# Tuning a Minibinder Against a Chagasin-Domain Protein

The target is a proteinase inhibitor I42 chagasin domain-containing protein from Cytophagales, and the sequence used here may be a single domain of it.

Target sequence: MKTRLAIALIIITTWSCQQKPKLMGTTIKVGESITHELEGNPTTGYTWQYKAESPEIVKITEEIVSENKDGMVGTPSKFKYKIKGIKSGSTQILFTYQRSWEKDVAPAQTDTLTVNVE

Starting binder, 92 residues: SLLYRIQLKEKEALVKIMEAIVEMYKQMVKEFERMGDEEAAEIAKELRRLHKLMLKLAKNAKPKYVEELKKMARDLLNTHRDFLEAYEKAKQ

Structure prediction before any mutation:
Amino acid sequence: MKTRLAIALIIITTWSCQQKPKLMGTTIKVGESITHELEGNPTTGYTWQYKAESPEIVKITEEIVSENKDGMVGTPSKFKYKIKGIKSGSTQILFTYQRSWEKDVAPAQTDTLTVNVE
Amino acid sequence: SLLYRIQLKEKEALVKIMEAIVEMYKQMVKEFERMGDEEAAEIAKELRRLHKLMLKLAKNAKPKYVEELKKMARDLLNTHRDFLEAYEKAKQ
Repeated sequence: MKTRLAIALIIITTWSCQQKPKLMGTTIKVGESITHELEGNPTTGYTWQYKAESPEIVKITEEIVSENKDGMVGTPSKFKYKIKGIKSGSTQILFTYQRSWEKDVAPAQTDTLTVNVE
Repeated sequence: SLLYRIQLKEKEALVKIMEAIVEMYKQMVKEFERMGDEEAAEIAKELRRLHKLMLKLAKNAKPKYVEELKKMARDLLNTHRDFLEAYEKAKQ
């Protein structure tokens, strides 16, 4: 019994000393969500593509919103990403602004978001 | 006013054209799926979704913004042309 308690204490102590370093970026809890917004003009065929480095860590959903305030047309659309923490860990999410059929063309814009899920 | 009625008539015509384009993309998706070209089908689905979004904006627009609607419709048509040209080149 005392030997098991001493081993458990050592494990707890080493676990605390081995805590993952917090990466630069946004930290959320499992089940918590954040919103990331990007602007674009999809009438030109350009959209934001997104890919998580570790897709098991987050769930990403996209909503494209275009405002019609006072019936106005021609304002930029907003690409809203709801990013839900699914599993503890860290991932980068790469966003690229491009036309999906132009695979050999460099993206016109890029954006990177780091998400830490605890 | 007479200007308002002209702008409304032009807006309604643009909306009908955009509705036809959305239906055209629905048929293009079906045709690409029938041909087994899943990549082209997915691109056509994306373009249909974008045109449906723009159609919603056009339906809600005030007629006084009809010149902005014309630009949006021209950009959409140019995008459609650019996609078809790229598709045809890839299949040669």

The site on the target includes a short helical stretch from Pro42 to Thr44, strand residues such as Thr47, Glu62 and Ile64, a loop running from Ser66 to Thr75, and another loop carrying Arg99, Trp101 and Lys103. The binder meets this surface with its second and third helices and the loop between them.

All structures and binding effects below are computed predictions, not measurements. Each design edits the best binder so far, called the parent, and is compared with it.

## 1. K62Q and L76F

The binder's loop residue Lys62 rests on target Asp70 and Gly71, with a backbone hydrogen bond to Gly71. Its Leu76, in helix 3, packs against target Thr43. With both replaced, predicted binding is reduced, and the parent stays.

Gln62 keeps the backbone bond and adds a hydrogen bond to the Asp70 backbone. Phe76 lies against target Gly45 instead of Thr43, and binder Asp75 also leaves Thr43. The ring may be too bulky here, though either edit could be responsible.

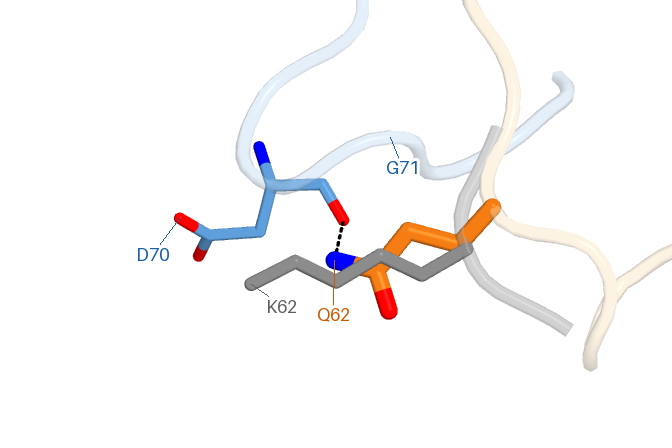
K62Q beside target Asp70 and Gly71, with the old side chain in gray, the new one in orange and target residues in blue. Each close-up shows one of several predicted models, with close polar atoms joined by dashes; the text follows the consensus of the predictions, so the two can differ.

## 2. L57N

Leu57, in the binder's helix 2, lies against target Ser66 and Asn68. Asparagine in its place improves predicted binding, and this design becomes the parent.

Asn57 forms a hydrogen bond with Ser66. Leucine offers these polar neighbors only a hydrocarbon surface, so an amide of similar size is probably a better match.

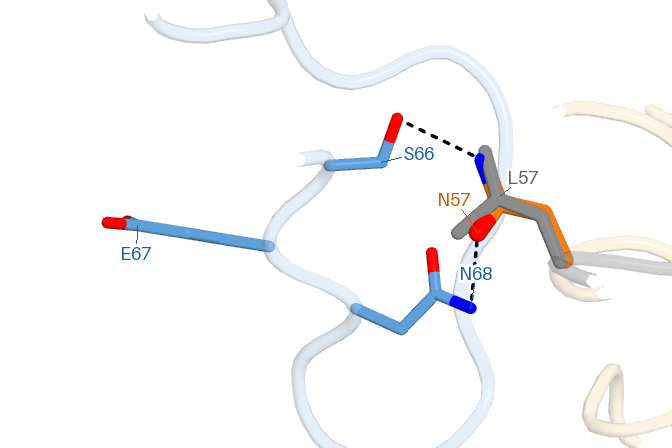
L57N with target Ser66, Glu67 and Asn68.

## 3. A61M

Ala61, in the binder's loop, only grazes target Gly71 and Val73. Methionine leaves predicted binding essentially unchanged, so the edit is set aside.

Met61 does pack on Val73. Binder Leu69 already covers that valine, which may leave little to gain from more hydrophobic contact.

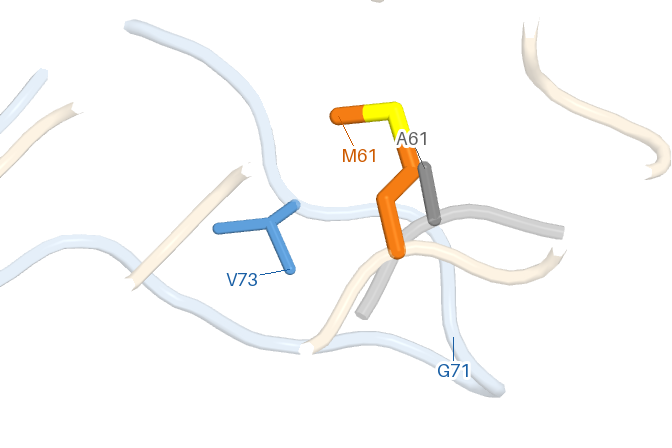
A61M near target Gly71 and Val73.

## 4. F83H

Phe83, in the binder's helix 3, packs against target Trp101. The histidine version is less likely to bind, by the model, and is dropped.

His83 holds no lasting contact with the target, and binder Glu46 loses its hydrogen bonds to target Thr47 and Ser100. A smaller, more polar ring seems a poor substitute against the broad face of tryptophan.

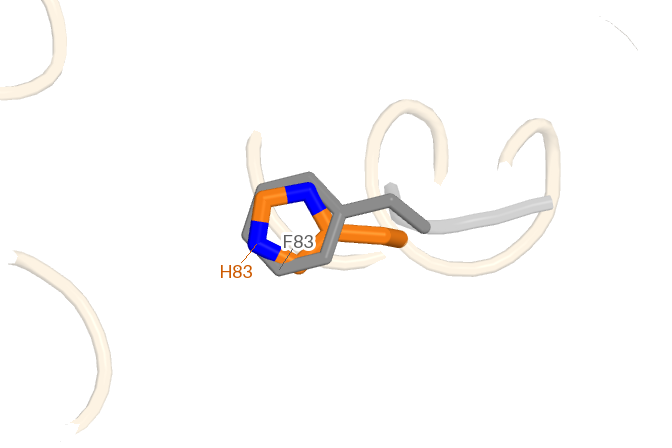
F83H, with the old binder laid onto the new pose and no target residue close enough to draw.

## 5. E68S

The binder's Glu68, in helix 3, makes only light contact with target Val73. With serine there, predicted binding is about the same, and the parent is kept.

Ser68 packs on Val73 but adds no hydrogen bond to the target. The glutamate apparently contributes little that serine cannot replace.

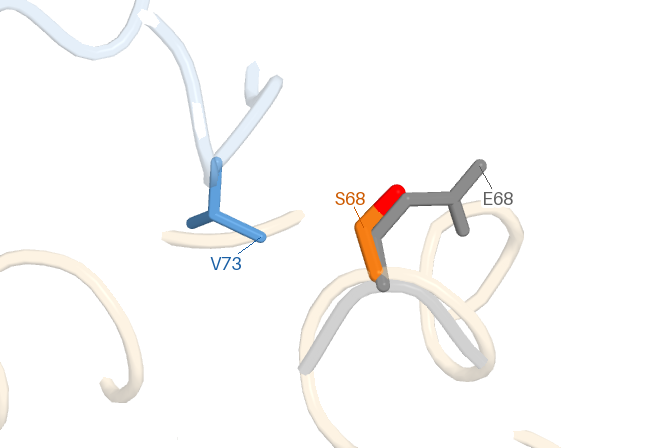
E68S next to target Val73.

## 6. N57E

The parent's Asn57 is hydrogen-bonded to target Ser66. Changing it to glutamate has no clear effect on predicted binding, so asparagine remains.

Glu57 keeps the Ser66 bond, packs on target Asn68 and Val73, and hydrogen-bonds to the Gly74 backbone. Both polar residues seem to suit this spot. The extra contacts may be offset by the cost of removing water from a charged group.

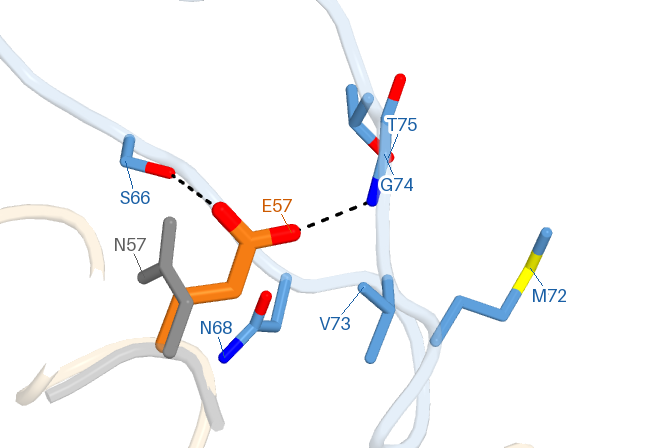
N57E among target Ser66, Asn68, Met72, Val73, Gly74 and Thr75.

## 7. F83V

Valine now replaces binder Phe83, the ring that lies against target Trp101. Predicted binding is greatly reduced, and the edit is discarded.

Val83 still touches Trp101, but the binder shifts on the target. Its Glu46 loses the bonds to target Thr47 and Ser100, and its Leu50 leaves Thr47. Taken with the histidine result, this suggests that the position needs both size and hydrophobicity to keep the binder seated.

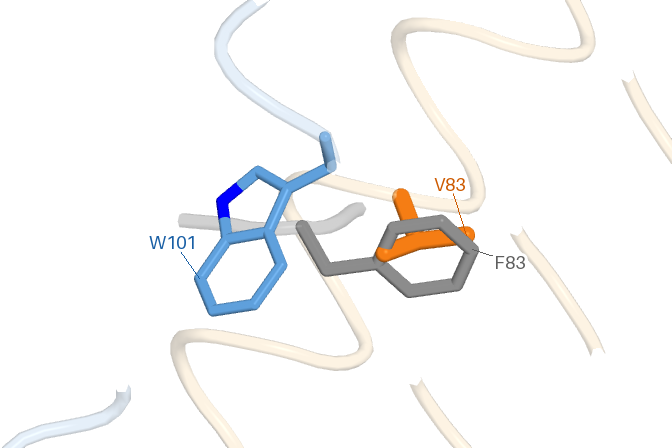
F83V against target Trp101.

## 8. N57K and L76F

These edits replace binder Asn57, which bonds to target Ser66, and binder Leu76, which packs on target Thr43. By the model, the pair makes binding less likely, and neither edit is kept.

Lys57 trades the Ser66 hydrogen bond for one to the target's Thr75 backbone, while packing on Thr43 and Ser66. Phe76 again lies on target Gly45, and binder Asp75 again loses Thr43. The repeated pattern casts suspicion on phenylalanine, although it is never tested alone.

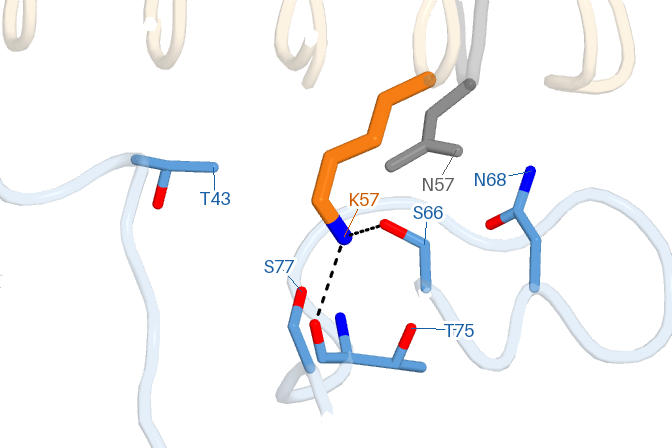
N57K with target Thr43, Ser66, Asn68, Thr75 and Ser77.

## 9. L47N

Leu47, in the binder's helix 2, packs on target Trp101. With asparagine, the design is far less likely to bind, by the model, and the parent stands.

No reliable bound arrangement emerges, so there are no new contacts to interpret. The same substitution helps at binder position 57, beside polar partners. Here it probably removes hydrophobic cover that the tryptophan needs.

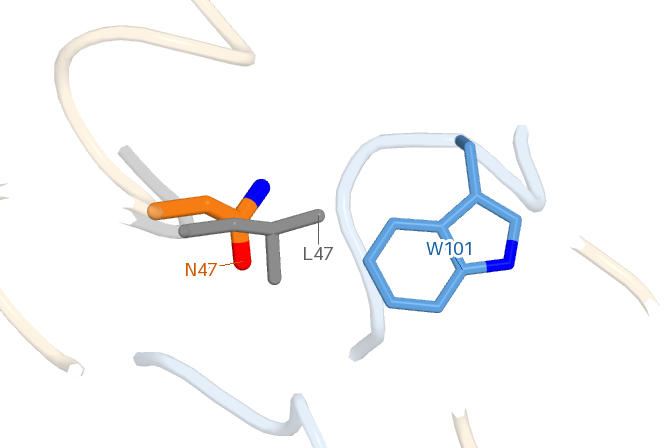
L47N near target Trp101, with the variant laid onto the earlier design's pose.

## 10. L47F and R49D

Both edits fall in the binder's helix 2. Leu47 touches target Trp101, while Arg49 forms a salt bridge with target Glu62 and packs on Ile64. Together the edits reduce predicted binding and are not carried forward.

Phe47 keeps contact with Trp101, but Asp49 finds no stable partner, and binder Glu46 and Leu50 lose their hold on target Thr47. Replacing a salt bridge with a like charge near Glu62 is a plausible cause, though crowding by the larger ring cannot be excluded.

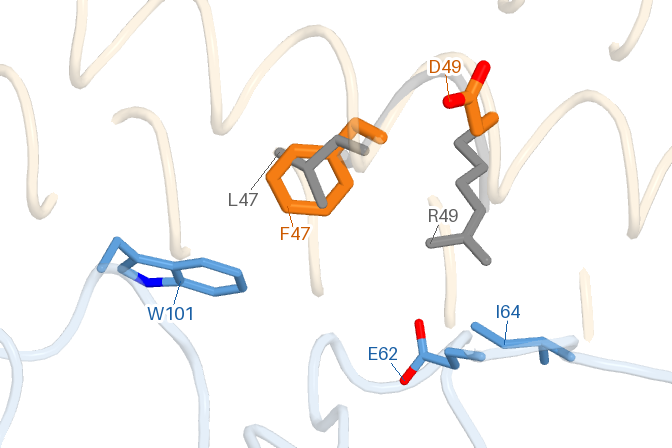
L47F and R49D with target Glu62, Ile64 and Trp101.

## 11. E46S

Glu46, in the binder's helix 2, hydrogen-bonds to target Thr47 and Ser100. Predicted binding is about unchanged when it becomes serine, and the parent is retained.

Ser46 makes no persistent target contact, so the glutamate's bonds appear to be worth little overall, perhaps because water can replace them. Their loss in earlier designs may therefore be a symptom of other disruption.

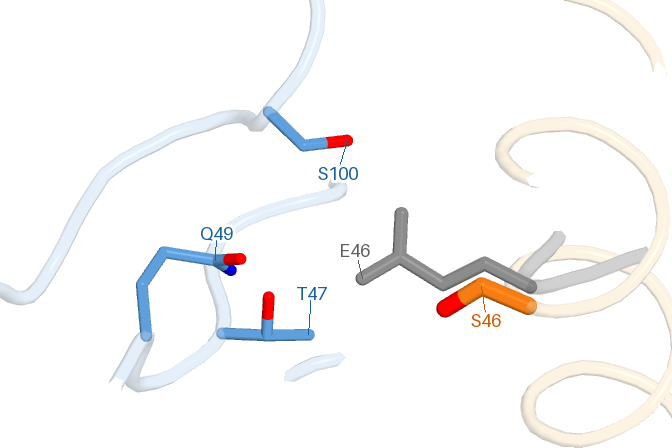
E46S near target Thr47, Gln49 and Ser100.

## 12. M54L

The binder's Met54, in helix 2, packs against target Thr43. Leucine reduces predicted binding, so methionine stays.

Leu54 has no consistent contact with the target, and binder Met72 also loses Thr43. Although both side chains are hydrophobic, the shorter, branched leucine probably cannot match methionine's reach.

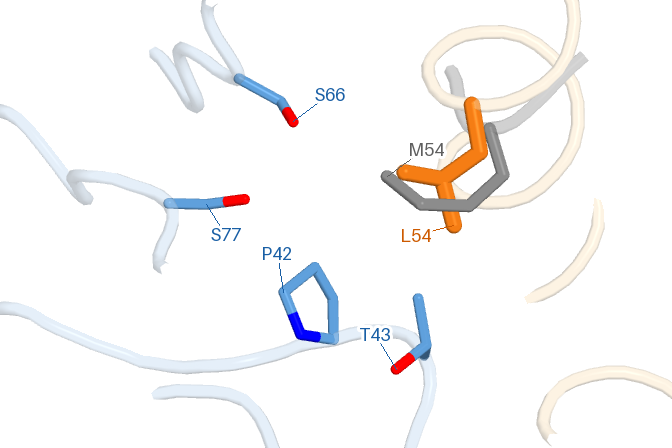
M54L with target Pro42, Thr43, Ser66 and Ser77.

## 13. D75Q

Asp75, in the binder's helix 3, also lies against target Thr43. The glutamine design is about as likely to bind as the parent, by the model, and is not adopted.

Gln75 keeps the packing and adds a hydrogen bond to Thr43. The contacts do not explain why this brings no benefit.

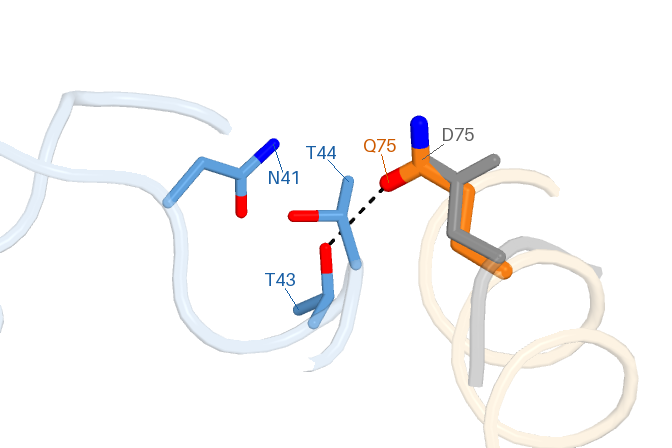
D75Q beside target Asn41, Thr43 and Thr44.

## 14. E85I

Glu85, in the binder's helix 3, has no regular contact with the target. Isoleucine makes no real difference to predicted binding, and the parent carries on.

Ile85 does not engage the target either, which probably explains why such a large change in chemistry matters so little.

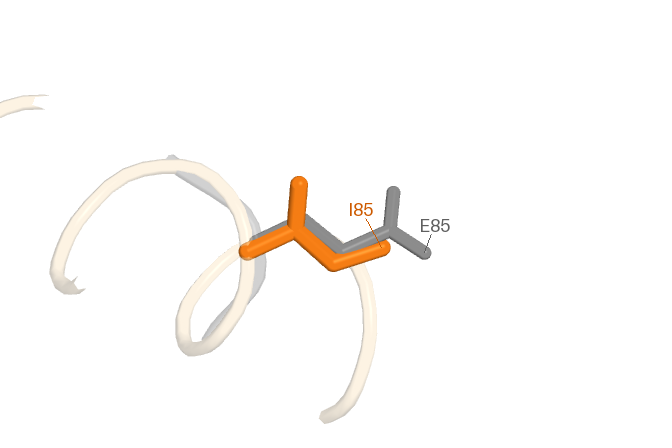
E85I, with no target residue close enough to draw.

## 15. E68R

Binder Glu68, which brushes target Val73, now becomes arginine. Predicted binding is improved, making this the new parent.

Arg68 packs on target Met72 and Val73 and hydrogen-bonds to the Val73 backbone. Its long chain can lie along hydrophobic residues while its tip donates a hydrogen bond, a combination that neither glutamate nor serine achieves here. That likely accounts for the gain. Meanwhile, binder Asn57 exchanges its Ser66 bond for a backbone bond to target Asn68.

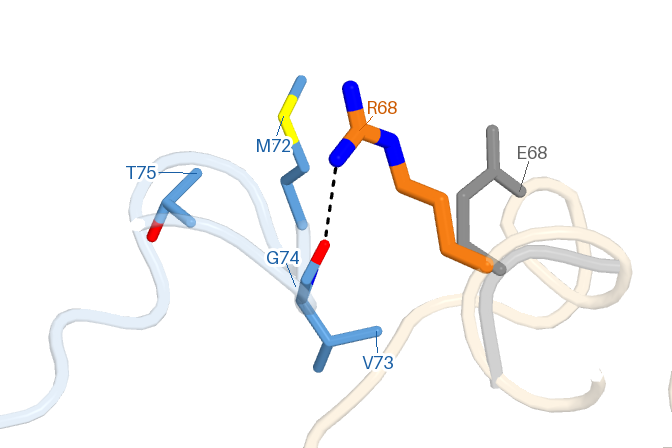
E68R with target Met72, Val73, Gly74 and Thr75.

## 16. K64M

Lys64 sits in the binder's loop without a settled target partner. Methionine leaves predicted binding where it was, so lysine is kept.

Met64 likewise stays out of the interface, probably too peripheral to matter. Binder Asn57 regains its bond to target Ser66, with no evident benefit.

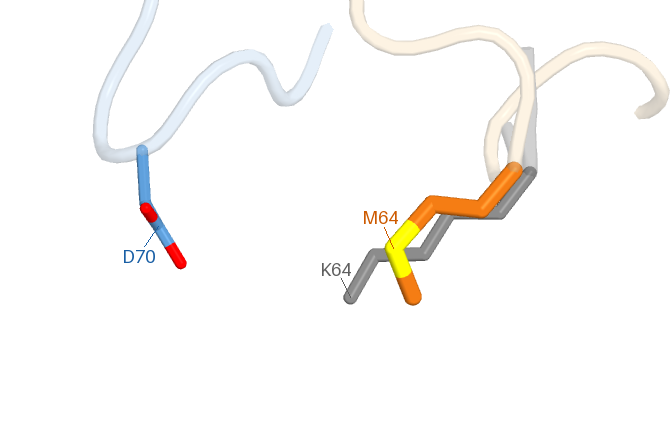
K64M near target Asp70.

## 17. E46R and L76M

In the parent, Glu46 hydrogen-bonds to target Thr47 and Ser100, and Leu76 packs on target Thr43. The doubly edited design is more likely to bind, by the model, and replaces the parent.

Arg46 packs on target Thr47, hydrogen-bonds to the Trp48 backbone and forms a salt bridge with Glu62. Met76 stays on Thr43, which phenylalanine fails to do. Binder His51 also gains a bond to the target's Pro42 backbone, and binder Leu50 moves from Thr47 to Ile64. The charge pairing is an attractive explanation, but the two edits' contributions cannot be separated.

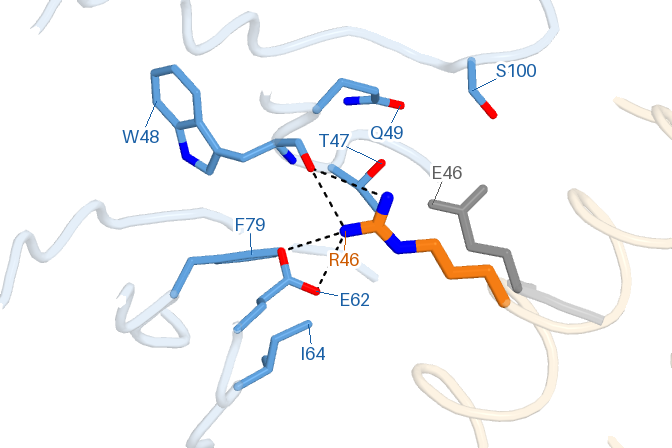
E46R with target Thr47, Trp48, Gln49, Glu62, Ile64, Phe79 and Ser100.

## The Resulting Binder

Design 17 is the best overall, carrying E46R, L57N, E68R and L76M. Its predicted binding is greatly improved over the start, and its interface is modeled with confidence.

Final sequence: SLLYRIQLKEKEALVKIMEAIVEMYKQMVKEFERMGDEEAAEIAKRLRRLHKLMLKNAKNAKPKYVERLKKMARDMLNTHRDFLEAYEKAKQ

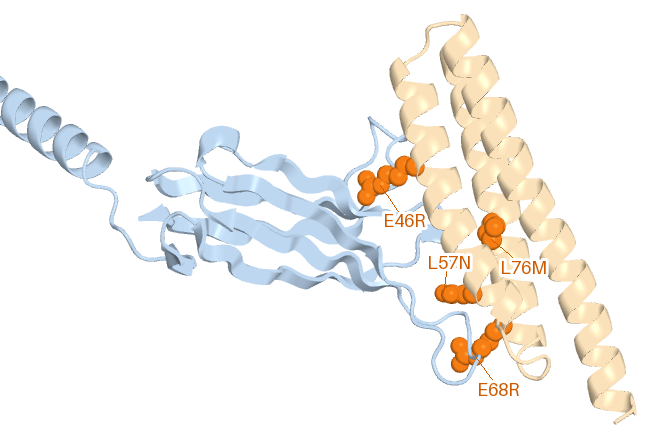
The whole final complex, with the target in pale blue, the binder in pale orange and side chains that differ from the start as orange spheres.

## What This Target Wants

The predictions favor hydrophobic cover for target Trp101, supplied by binder Ile43, Leu47 and Phe83. Avoid a small polar residue at 47 or a smaller side chain at 83, the changes with the largest predicted losses. Salt bridges flank this patch, from binder Glu39 to target Lys103 and from binder Asp82 to target Arg99, though neither is tested by an edit.

Around target Pro42 and Thr43, the model favors methionine's reach at binder position 54 and accepts leucine or methionine at 76, where phenylalanine is suspect. Binder Thr79, also untested, hydrogen-bonds to the target backbone here.

Along the target's loop from Ser66 to Thr75, the predictions prefer asparagine or glutamate at binder position 57 and arginine at 68. Near target Glu62, they lean toward a positive side chain such as binder Arg46 and away from an acid at 49, although both lessons come from paired edits. Extra hydrophobicity at binder positions 61, 64 and 85 offers no predicted gain.